A patch of helices and loops that mixes charged side chains with greasy ones poses a double problem: a binder must cover the nonpolar parts while replacing the hydrogen bonds that the polar parts make with water. Here the patch belongs to a bacterial short-chain dehydrogenase, and the binder is an antibody Fv. All structures and binding effects come from computation, not from experiment.

Target sequence: MALLPHLKQGSKVANITSRMGSIADNGSGGYYGYRMSKAALNIASVSLAKDLLPKGVAVGIIHPGFVQTDMVGGAGDISADTAASRIKTRIDELTLETSGTFWHSNGEVLPW

Starting design: VH: QVQLQQSRAELARPGASVKMSCKASGYTSTLPFMQWVKQRPGQALEWIGYIDDKSGTTKNNQKFKDKATLTADKSSSTAYMQLSSLTSDDSAVYYCARGFRLPHYWGQGTTLTVSS VL: DIVLTQSPAILSVTPGDSVSLSCRASQSIYIYLHWYQQRSHESPRLLITYAYFRASGIPSRFSGNGSGTDFTLNINSVETEDFGMYFCQQSNNHPLTFGGGTKLEIK

The two are predicted to dock like this:
């Protein structure tokens, strides 16, 4: 991992993943490749959090939310600007104690 | 930063129940759990459990499963612990502590004395 | 439950001495070991997280090391405000558990 020597105490890593990678939250099935890729990213991020902890580096694992377009009824939830702002908040608040936690960008802790 | 104010000392009789409180103020968004810890004189601290005051979800030390009930009032930023079926072994100082994976910021403690 | 064994039970020292406090875990806890100070009649105060990292506001005379099962808290040049109880605590597994404590007292 060529980037590890450049991380130092106080550094933060944020991995943008998806709620669809959650095993516990999978009520609908389907999306095998996408769900598998995000579950893999989730577990890799947890390993990274544990490996970077002795260096004083925190790792955030963040589901951005479902970004609304004008013509899609999905979620009706958040704009791109809102998603970006929420992600920034999660990163700003990231600490060693919260490292390796799976967050919704809105601040909720998500199940694995 | 985080300030935790616990309720006043309690005196109770064996067999009774007590409910103590812990009010949080300041920055709690990154420290979502209110944890509870028991300290008897001359003994190790014992972790009772925590409550996530947003969701109401609790995690209890199995040792305290039937002794301590954790609740929270989201609107007042106050967590509660009820201790039931009191015995002299319940005489201790009880701390609330704000944190996530460990007790980070501690309240001043509530002393419980159980005597006949 | 993970048992944490602290030694010595009591350390009697003179201000200016340097001391080491030991905490041993009954199984590997990686670096998930934390240290607390409790002065007489006060609440516990977080000193060190994850074996190594001083909490905010903790003087540099406090340092920690170790991994796995054996951990040490070092206090370089003890000051009068340092006397009191010291507890280790693990966060590797629930339930969270604490050591029995080391009392640091004035000789």
């Amino acid at each position: 991992m060529a980037l590890l020597p450049h991380l130092k105490q106080g550094s933060k890593v944020a991995n943008i993943t998806s709620r669809m990678g959650s095993i516990a939250d999978n009520g609908s099935g389907g999306y095998y490749g996408y769900r598998m890729s995000k579950a893999a990213l989730n577990i890799a991020s947890v390993s990274l959090a544990k490996d970077l902890l002795p260096k004083g580096v925190a790792v955030g694992i963040i589901h951005p939310g479902f970004v609304q377009t004008d013509m899609v009824g999905g979620a009706g939830d958040i704009s791109a600007d809102t998603a970006a702002s929420r992600i920034k908040t999660r990163i700003d608040e990231l600490t060693l104690e919260t490292s390796g936690t799976f967050w919704h960008s809105n601040g909720e802790v998500l199940p694995w | 930063q985080v300030q935790l104010q616990q309720s006043r000392a309690e005196l109770a009789r064996p067999g009774a129940s007590v409910k103590m409180s812990c009010k949080a103020s300041g920055y709690t968004s990154t420290l979502p759990f209110m944890q509870w810890v028991k300290q008897r004189p001359g003994q190790a601290l014992e972790w009772i459990g925590y409550i996530d005051d947003k969701s109401g979800t609790t995690k209890n030390n199995q040792k305290f499963k039937d002794k301590a009930t954790l609740t929270a009032d989201k609107s007042s930023s106050t967590a509660y612990m009820q201790l039931s079926s009191l015995t002299s072994d319940d005489s201790a100082v009880y701390y609330c502590a704000r944190g996530f994976r460990l007790p980070h910021y501690w309240g001043q403690g509530t002393t419980l004395t159980v005597s006949s | 439950d993970i048992v944490l064994t602290q030694s010595p039970a009591i350390l009697s020292v003179t201000p200016g001495d340097s001391v080491s406090l030991s905490c041993r875990a009954s199984q590997s806890i990686y670096i998930y070991l934390h240290w607390y100070q409790q002065r007489s009649h006060e609440s516990p105060r977080l000193l060190i997280t994850y074996a190594y990292f001083r909490a905010s506001g903790i003087p540099s005379r406090f340092s920690g090391n170790g991994s796995g099962t054996d951990f040490t808290l070092n206090i370089n040049s003890v000051e009068t405000e340092d006397f009191g109880m010291y507890f280790c605590q693990q966060s590797n597994n629930h339930p969270l558990t604490f050591g029995g404590g080391t009392k640091l007292e004035i000789k």

The prefixes H: and L: mark the antibody's heavy and light chains, each numbered sequentially, and unprefixed residues belong to the target. Each candidate is made from, and compared with, the best design so far, called the incumbent.

## Candidate 1: Moving a hydroxyl

What does L:Tyr50Phe/L:Phe53Tyr do to CDR-L2? L:Tyr50 rests against Leu53, Leu96 and Glu97, while L:Phe53 touches Gln9, Leu96 and the stretch from Pro54 to Gly56.

The pair is predicted to be harmless but no help, so the starting design stays. L:Phe50 keeps the same neighbors, suggesting that the ring matters more than its hydroxyl. L:Tyr53 hydrogen-bonds to the backbone of Leu53, Pto54 and Gly56, but it gives up other contacts, and H:Leu102 loses its backbone bond to Glu97.

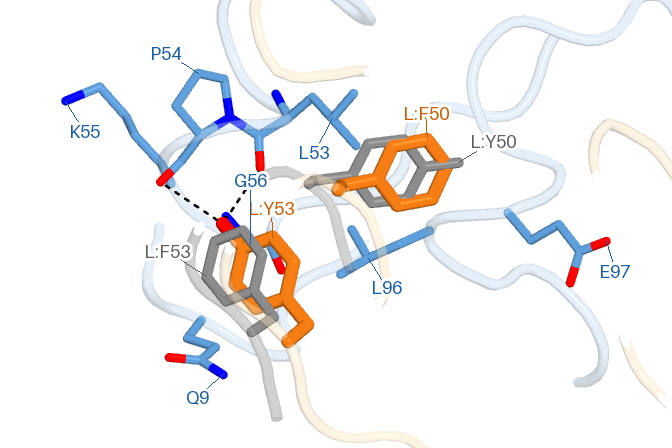
L:Tyr50Phe/L:Phe53Tyr near Leu53, Pro54, Gly56 and Leu96, with old side chains in gray, new ones in orange and target residues in blue. Dashes in these pictures mark polar contacts in a single prediction; the text counts only contacts that most of the models share.

## Candidate 2: Both CDR1 loops

How does H:Pro32Lys/L:Ile31Leu fare? H:Pro32 has no lasting target contact, and L:Ile31 lies against Leu53 and Pro54.

Predicted binding is stronger, and this becomes the incumbent. H:Lys32 reaches Val109, L:Leu31 keeps its predecessor's partners, and H:Phe100 now touches Trp103, although L:Phe53 leaves Pro54. Better coverage of Trp103 and Val109 may explain the gain, but neither mutation can be credited alone.

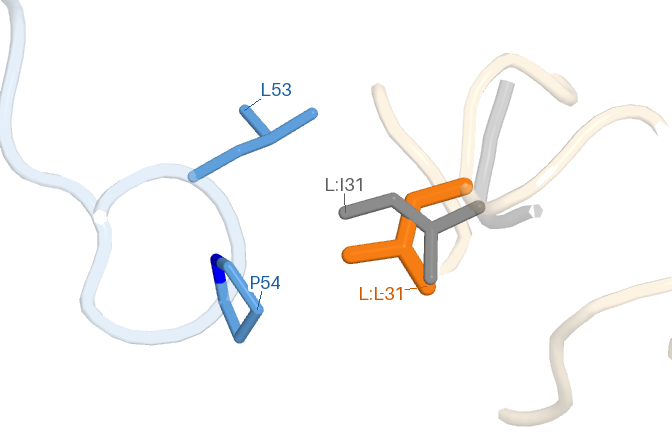
L:Ile31Leu beside Leu53 and Pro54.

## Candidate 3: An amide in CDR-H3

What follows from H:Arg101Gln/L:Leu31Ile/L:Phe53Tyr? H:Arg101 lies against Glu97, bonds to it through its own backbone, and hydrogen-bonds to Thr101 and the Ser99 backbone. L:Leu31 touches Leu53 and Pro54, and L:Phe53 touches Gln9, Gly56 and Leu96.

The set is predicted to diminish binding. H:Gln101 holds Glu97 but lets go of Ser99 and Thr101. L:Ile31 keeps the same partners, and L:Tyr53 again bonds to the target backbone. The cost could lie in glutamine's shorter reach or in undoing the leucine.

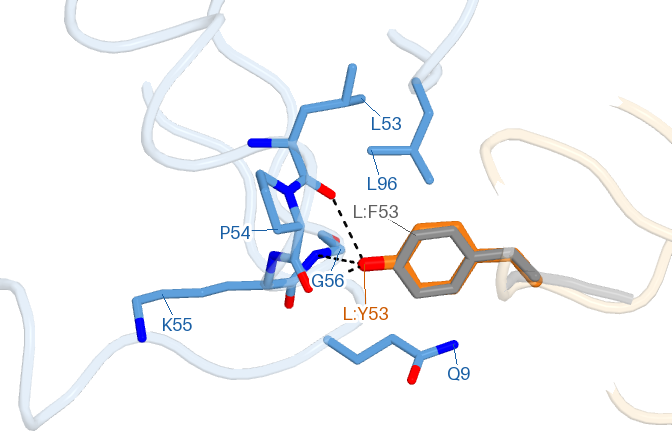
L:Phe53Tyr with Gln9, Leu53, Pro54, Gly56 and Leu96.

## Candidate 4: Polar to aliphatic

What happens with H:Ser29Leu/H:Arg101Ile? The serine hydrogen-bonds to Glu93, and the arginine engages Glu97, Ser99 and Thr101.

Predicted binding is weaker. H:Leu29 touches Gly107 instead of Glu93, H:Ile101 retains only Glu97, and L:Tyr30 loses its bond to the Lys50 backbone. Hydrocarbon side chains cannot donate hydrogen bonds, so leaving the Glu93 carboxylate without its serine is one plausible cost.

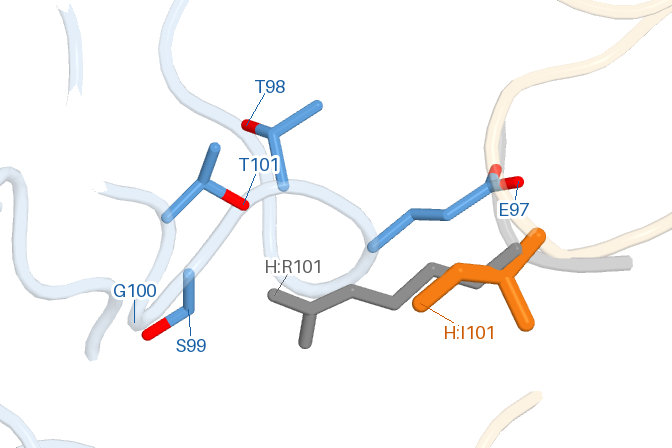
H:Arg101Ile beside the loop from Glu97 to Thr101.

## Candidate 5: Relocating a ring

Where does H:Phe100Thr/H:Leu102Phe lead? Both old residues touch Glu97 and bond to it through their backbones, and H:Phe100 also contacts Thr98, Thr101, Trp103 and Val109.

This is predicted to destabilize the complex severely, and no reliable binding arrangement emerges. Threonine is probably too small to cover that surface, and a ring two positions along does not appear to compensate.

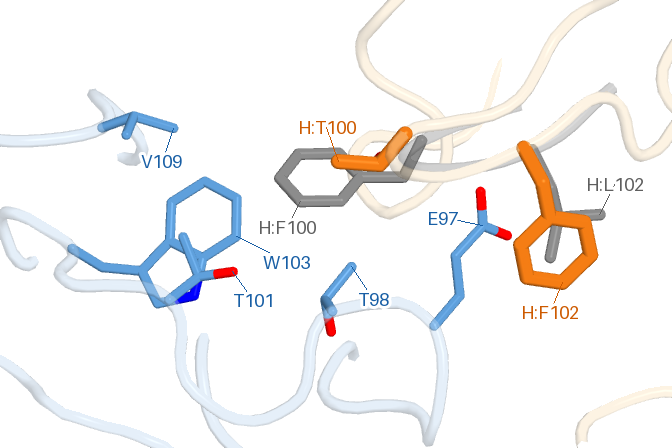
H:Phe100Thr/H:Leu102Phe with Glu97, Thr98, Thr101, Trp103 and Val109.

## Candidate 6: Across the interface

What comes of H:Ser29Arg/H:Phe100Pro/H:Arg101Ser/L:Phe53His? These positions hold, respectively, Glu93, the surface around Trp103, the loop containing Glu97, and the edge at Gln9, Gly56 and Leu96.

Predicted binding is far weaker, and the antibody's placement becomes uncertain. Proline lacks both an aromatic ring and a backbone NH to offer Glu97, making it a suspect, though any of the mutations could contribute.

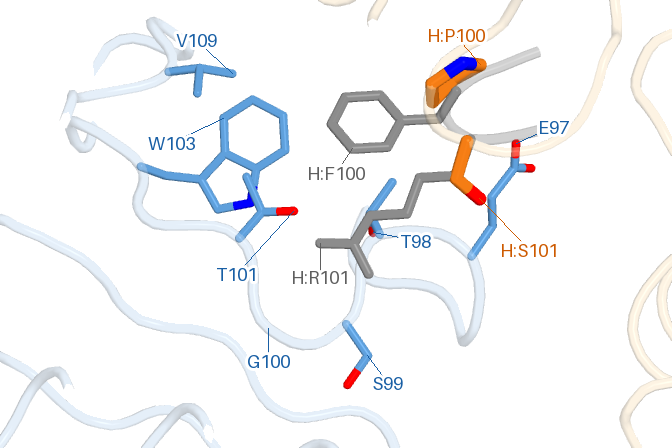
H:Phe100Pro/H:Arg101Ser near Glu97, Ser99, Thr101, Trp103 and Val109.

## Candidate 7: Three aromatic positions

How does the complex respond to H:Phe100Thr/L:Tyr30His/L:Tyr32Met? H:Phe100 spans Glu97 to Val109. L:Tyr30 bonds to the Lys50 backbone and touches Lys50, Leu53 and Pro54, while L:Tyr32 bonds to Lys50 and touches Leu53.

The combination is predicted to be very harmful, leaving no trustworthy model of the contacts. Shrinking or removing rings in both chains probably loosens the grip on two parts of the site at once.

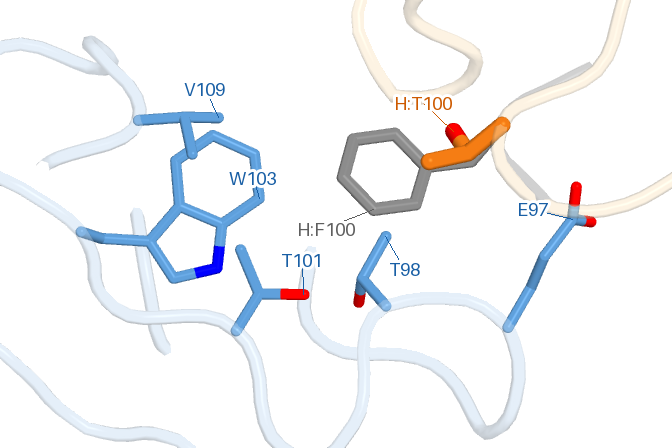
H:Phe100Thr, laid onto the earlier design's pose, with Glu97, Thr101, Trp103 and Val109.

## Candidate 8: Smaller side chains

What is the effect of H:Phe100Leu/H:Arg101Ala/L:Leu31Gly? The heavy-chain pair grips the Glu97 loop, with the ring extending to Trp103 and Val109, and L:Leu31 covers Leu53 and Pro54.

These mutations are predicted to diminish binding sharply, and the model finds no convincing fit. Leucine is still hydrophobic but lacks a flat face, while alanine and glycine offer little surface, so lost packing is a likely cause.

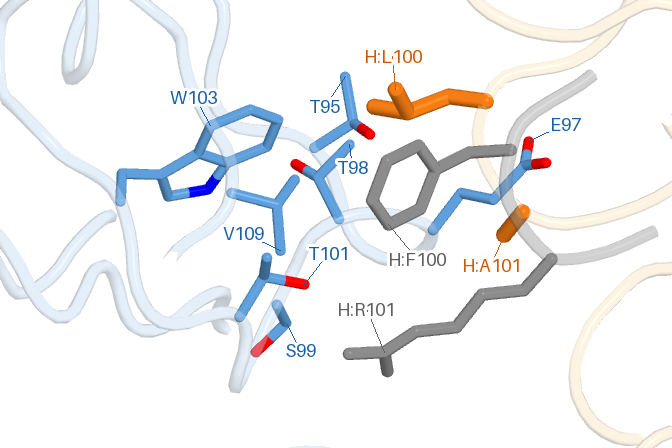
H:Phe100Leu/H:Arg101Ala, laid onto the earlier design's pose, near Glu97, Thr101, Trp103 and Val109.

## Candidate 9: Hydroxyls for charges

What does H:Lys32Ser/H:Arg101Thr bring? H:Lys32 touches Val109, and H:Arg101 engages Glu97, Ser99 and Thr101.

Predicted binding is much weaker, with no dependable docking. Both replacements are short and uncharged, which may matter near an acidic surface. Still, the old contacts do not explain so large a drop, since the starting design docks without the lysine.

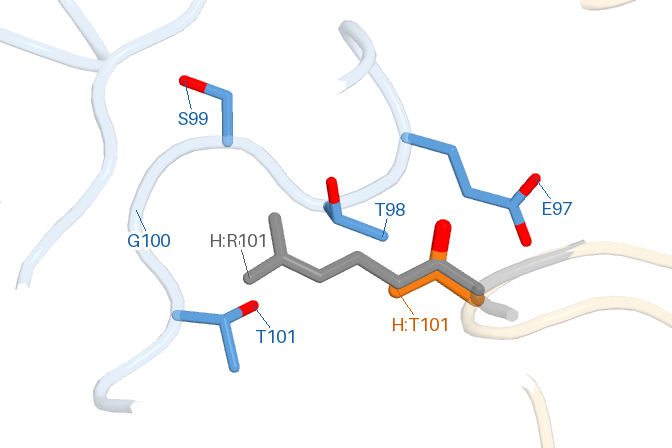
H:Arg101Thr beside Glu97, Ser99 and Thr101.

## Candidate 10: Neighbors in CDR-L1

How does L:Tyr30Pro/L:Leu31Glu play out? Both old residues lie against Leu53 and Pro54, and the tyrosine also touches Lys50 and bonds to its backbone.

The pair is predicted to destabilize the complex greatly. L:Pro30 makes no lasting contact, L:Glu31 only grazes Pro54, and L:Tyr32 loses its bond to Lys50. A carboxylate is poorly suited to this nonpolar spot, and proline may also distort the loop.

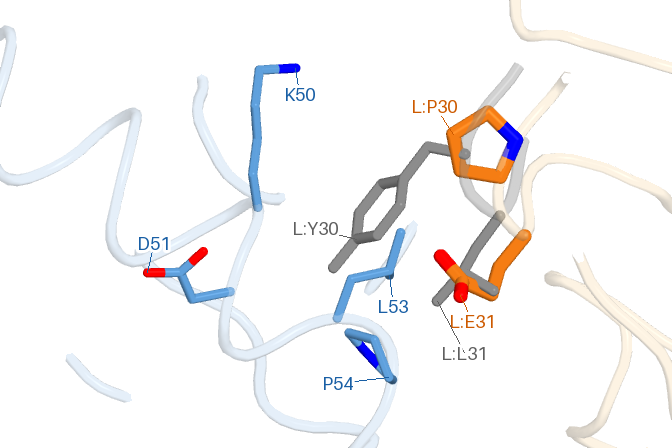
L:Tyr30Pro/L:Leu31Glu with Lys50, Asp51, Leu53 and Pro54.

## Candidate 11: An arginine and two tyrosines

What results from H:Arg101Ile/L:Tyr30Thr/L:Tyr50Phe? The arginine engages the Glu97 loop, L:Tyr30 meets Lys50, Leu53 and Pro54, and L:Tyr50 meets Leu53, Leu96 and Glu97.

Predicted binding is essentially unchanged, and the incumbent stays. H:Ile101 merely rests against Glu97, L:Thr30 has no lasting contact, and L:Phe50 keeps its neighbors. H:His104 now lies against Glu97, while H:Leu102 loses its backbone bond there. Neither the arginine nor L:Tyr30 seems indispensable, which shifts suspicion for the earlier losses toward the accompanying mutations or the particular replacements.

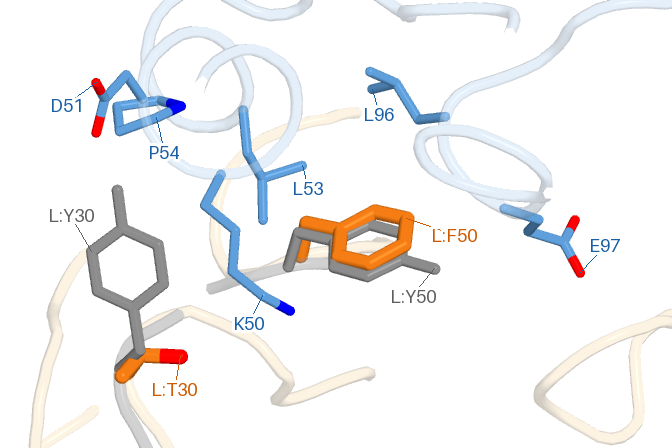
L:Tyr30Thr/L:Tyr50Phe with Lys50, Leu53, Pro54, Leu96 and Glu97.

## Candidate 12: Changing ring sizes

What happens with H:Phe100Trp/L:Leu31Ala/L:Tyr50Pro? H:Phe100 lies between the Glu97 loop and Trp103, L:Leu31 covers Leu53 and Pro54, and L:Tyr50 touches Leu53, Leu96 and Glu97.

The set is predicted to be highly harmful, and no bound structure can be assigned with confidence. Tryptophan may be too bulky, but stripping the cover from Leu53 could equally be responsible.

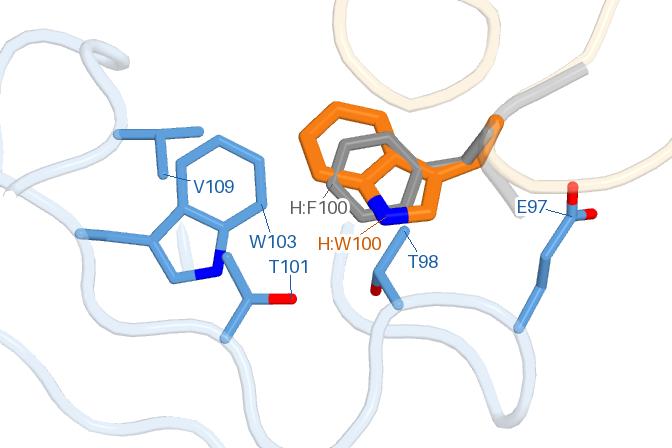
H:Phe100Trp with Glu97, Thr98, Thr101, Trp103 and Val109.

## Candidate 13: CDR-H1 and CDR-H2

What does H:Leu31Ile/H:Asp52Asn/H:Thr57Lys do? None of the old residues touches the target consistently.

The trio is predicted to boost binding and becomes the incumbent. H:Ile31 meets Trp103, and neighboring H:Thr30 gains hydrogen bonds to Arg90 and Glu93, while H:Lys32 leaves Val109 and H:Arg101 leaves Ser99. CDR-H1 may be better seated. H:Asn52 and H:Lys57 make no lasting contact, though their net gain in positive charge could suit the site's glutamates.

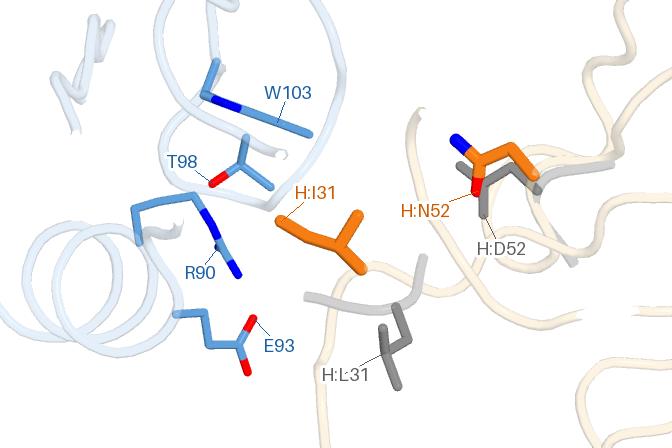
H:Leu31Ile/H:Asp52Asn, with the old binder laid onto the new pose, near Arg90, Glu93, Thr98 and Trp103.

## Candidate 14: Glycine and branched side chains

How does H:Phe33Gly/H:Leu102Ile/L:Tyr32Val/L:Tyr50Leu compare? H:Phe33 has no lasting contact, and the H:Leu102 backbone bonds to Glu97. Both tyrosines touch Leu53, with L:Tyr32 also bonding to Lys50 and L:Tyr50 reaching Leu96.

Predicted binding is far weaker, and the docking is unreliable. Smaller aliphatic groups probably cannot replace the rings around Leu53, and glycine may loosen CDR-H1.

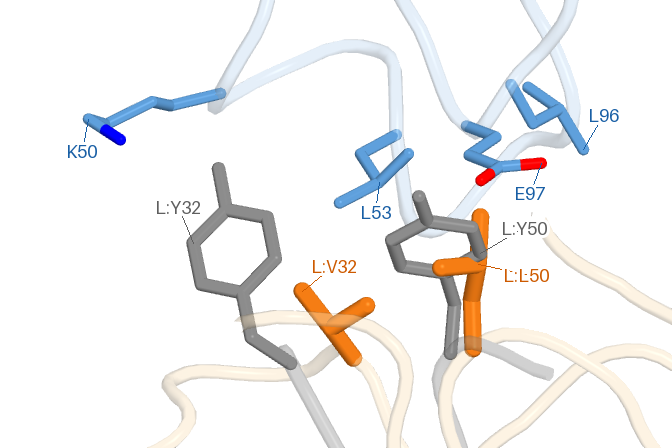
L:Tyr32Val/L:Tyr50Leu with Lys50, Leu53, Leu96 and Glu97.

## Candidate 15: A lysine and two phenylalanines

What follows from H:Lys54Thr/H:Phe100His/L:Phe53Leu? H:Lys54 bonds to the Asn106 backbone, H:Phe100 contacts Glu97, Thr98, Trp103 and Val109, and L:Phe53 touches Gln9, Gly56 and Leu96.

This is predicted to destabilize the complex badly, with no credible placement. Histidine is aromatic but smaller and more polar, so it may suit Trp103 and Val109 poorly. The other mutations may share the blame.

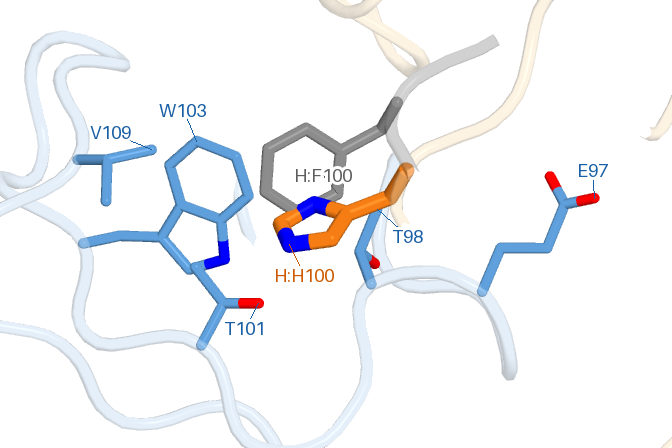
H:Phe100His with Glu97, Thr98, Trp103 and Val109.

## Candidate 16: Like for like

What comes of H:Ile31Leu/H:Lys54Arg/H:Arg101Lys/L:Leu31Ile? H:Ile31 touches Trp103, H:Lys54 bonds to the Asn106 backbone, H:Arg101 engages Glu97 and Thr101, and L:Leu31 covers Leu53 and Pro54.

Although every swap is conservative, the set is predicted to diminish binding greatly. H:Leu31 loses Trp103, H:Arg54 touches Gly107 instead of Asn106, and H:Lys101 keeps only its backbone bond to Glu97. L:Ile31 retains the same partners. With charge preserved, side-chain shape is the likely issue.

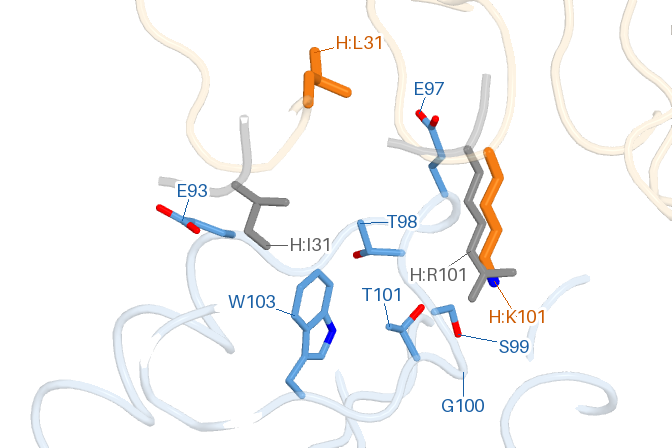
H:Ile31Leu/H:Arg101Lys near Glu93, Glu97, Thr101 and Trp103.

## Candidate 17: CDR-H3 and the light chain

What is the effect of H:Leu102Phe/H:Pro103Ala/L:Tyr50Phe/L:Asn92Glu? H:Leu102 bonds to Glu97 through its backbone, and L:Tyr50 touches Leu53 and Leu96. H:Pro103 and L:Asn92 have no lasting contact.

The set is predicted to stabilize the complex and becomes the incumbent. L:Glu92 forms a salt bridge with Lys50, both new phenylalanines lie against Glu97, and H:Ala103 stays clear of the target. H:Thr30 gains Thr89, H:Phe33 gains Trp103, and H:Asn52 bonds to Glu108. Meanwhile, H:Lys54 releases Asn106, H:Phe100 releases Thr98, and H:Arg101 releases Thr101. The charge pairing and added packing plausibly outweigh these losses, though no mutation is isolated. H:Phe102 is tolerated here, which points to H:Phe100Thr as the trouble in candidate 5.

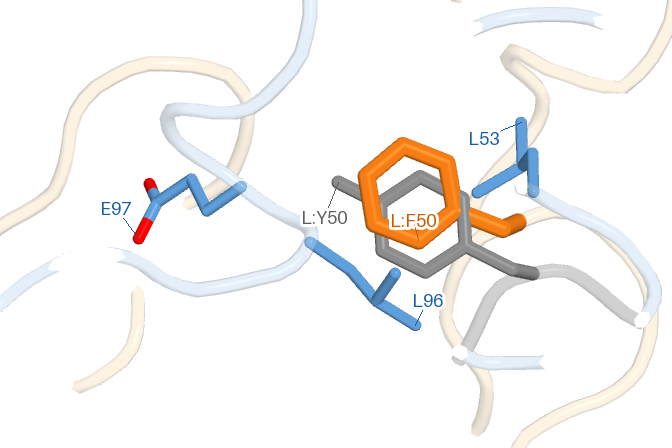
L:Tyr50Phe with Leu53, Leu96 and Glu97.

## What the target wants

The best design overall is candidate 17, which also carries the mutations of candidates 2 and 13. Its predicted binding is far stronger than the starting design's, and its interface is modelled with confidence.

Final design: VH: QVQLQQSRAELARPGASVKMSCKASGYTSTIKFMQWVKQRPGQALEWIGYINDKSGKTKNNQKFKDKATLTADKSSSTAYMQLSSLTSDDSAVYYCARGFRFAHYWGQGTTLTVSS VL: DIVLTQSPAILSVTPGDSVSLSCRASQSIYLYLHWYQQRSHESPRLLITFAYFRASGIPSRFSGNGSGTDFTLNINSVETEDFGMYFCQQSENHPLTFGGGTKLEIK

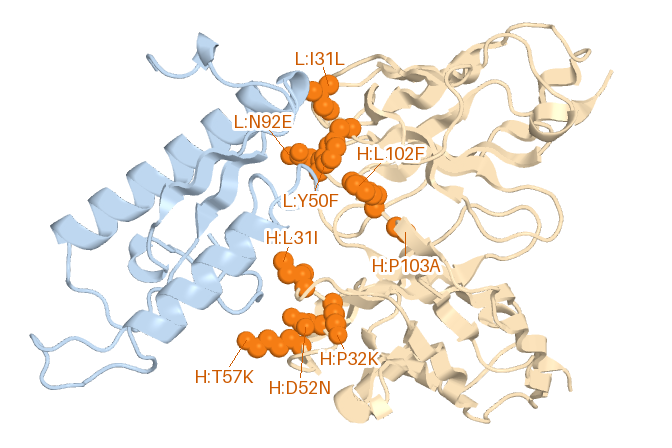
The whole final complex, with the target pale blue, the binder pale orange and side chains that differ from the start as orange spheres.

The predictions favor a CDR-H3 that surrounds Glu97 with hydrogen bonds from the backbones of H:Phe100 and H:Arg101 and from H:His104, with H:Phe102 alongside. They favor keeping H:Phe100 against Trp103 and Val109, supported by H:Ile31 and H:Phe33. Every candidate that replaces this phenylalanine has far weaker predicted binding, though each carries other mutations too.

Leu53, Pro54 and Leu96 are best served by nonpolar cover from L:Leu31 and the rings of L:Tyr32, L:Phe50 and L:Phe53. The charged residues call for polar partners: H:Ser29 and H:Thr30 for Glu93, H:Thr30 for Arg90, H:Asn52 and H:Ser55 for Glu108, and the carboxylate of L:Glu92 for Lys50.

H:Arg101 and L:Tyr30 can be exchanged without predicted loss in one combination, but other changes there accompany weaker predicted binding. The predictions also argue against proline at contact positions, an acid facing Leu53 and Pro54, shrinking several packing residues together, and assuming that leucine and isoleucine are interchangeable.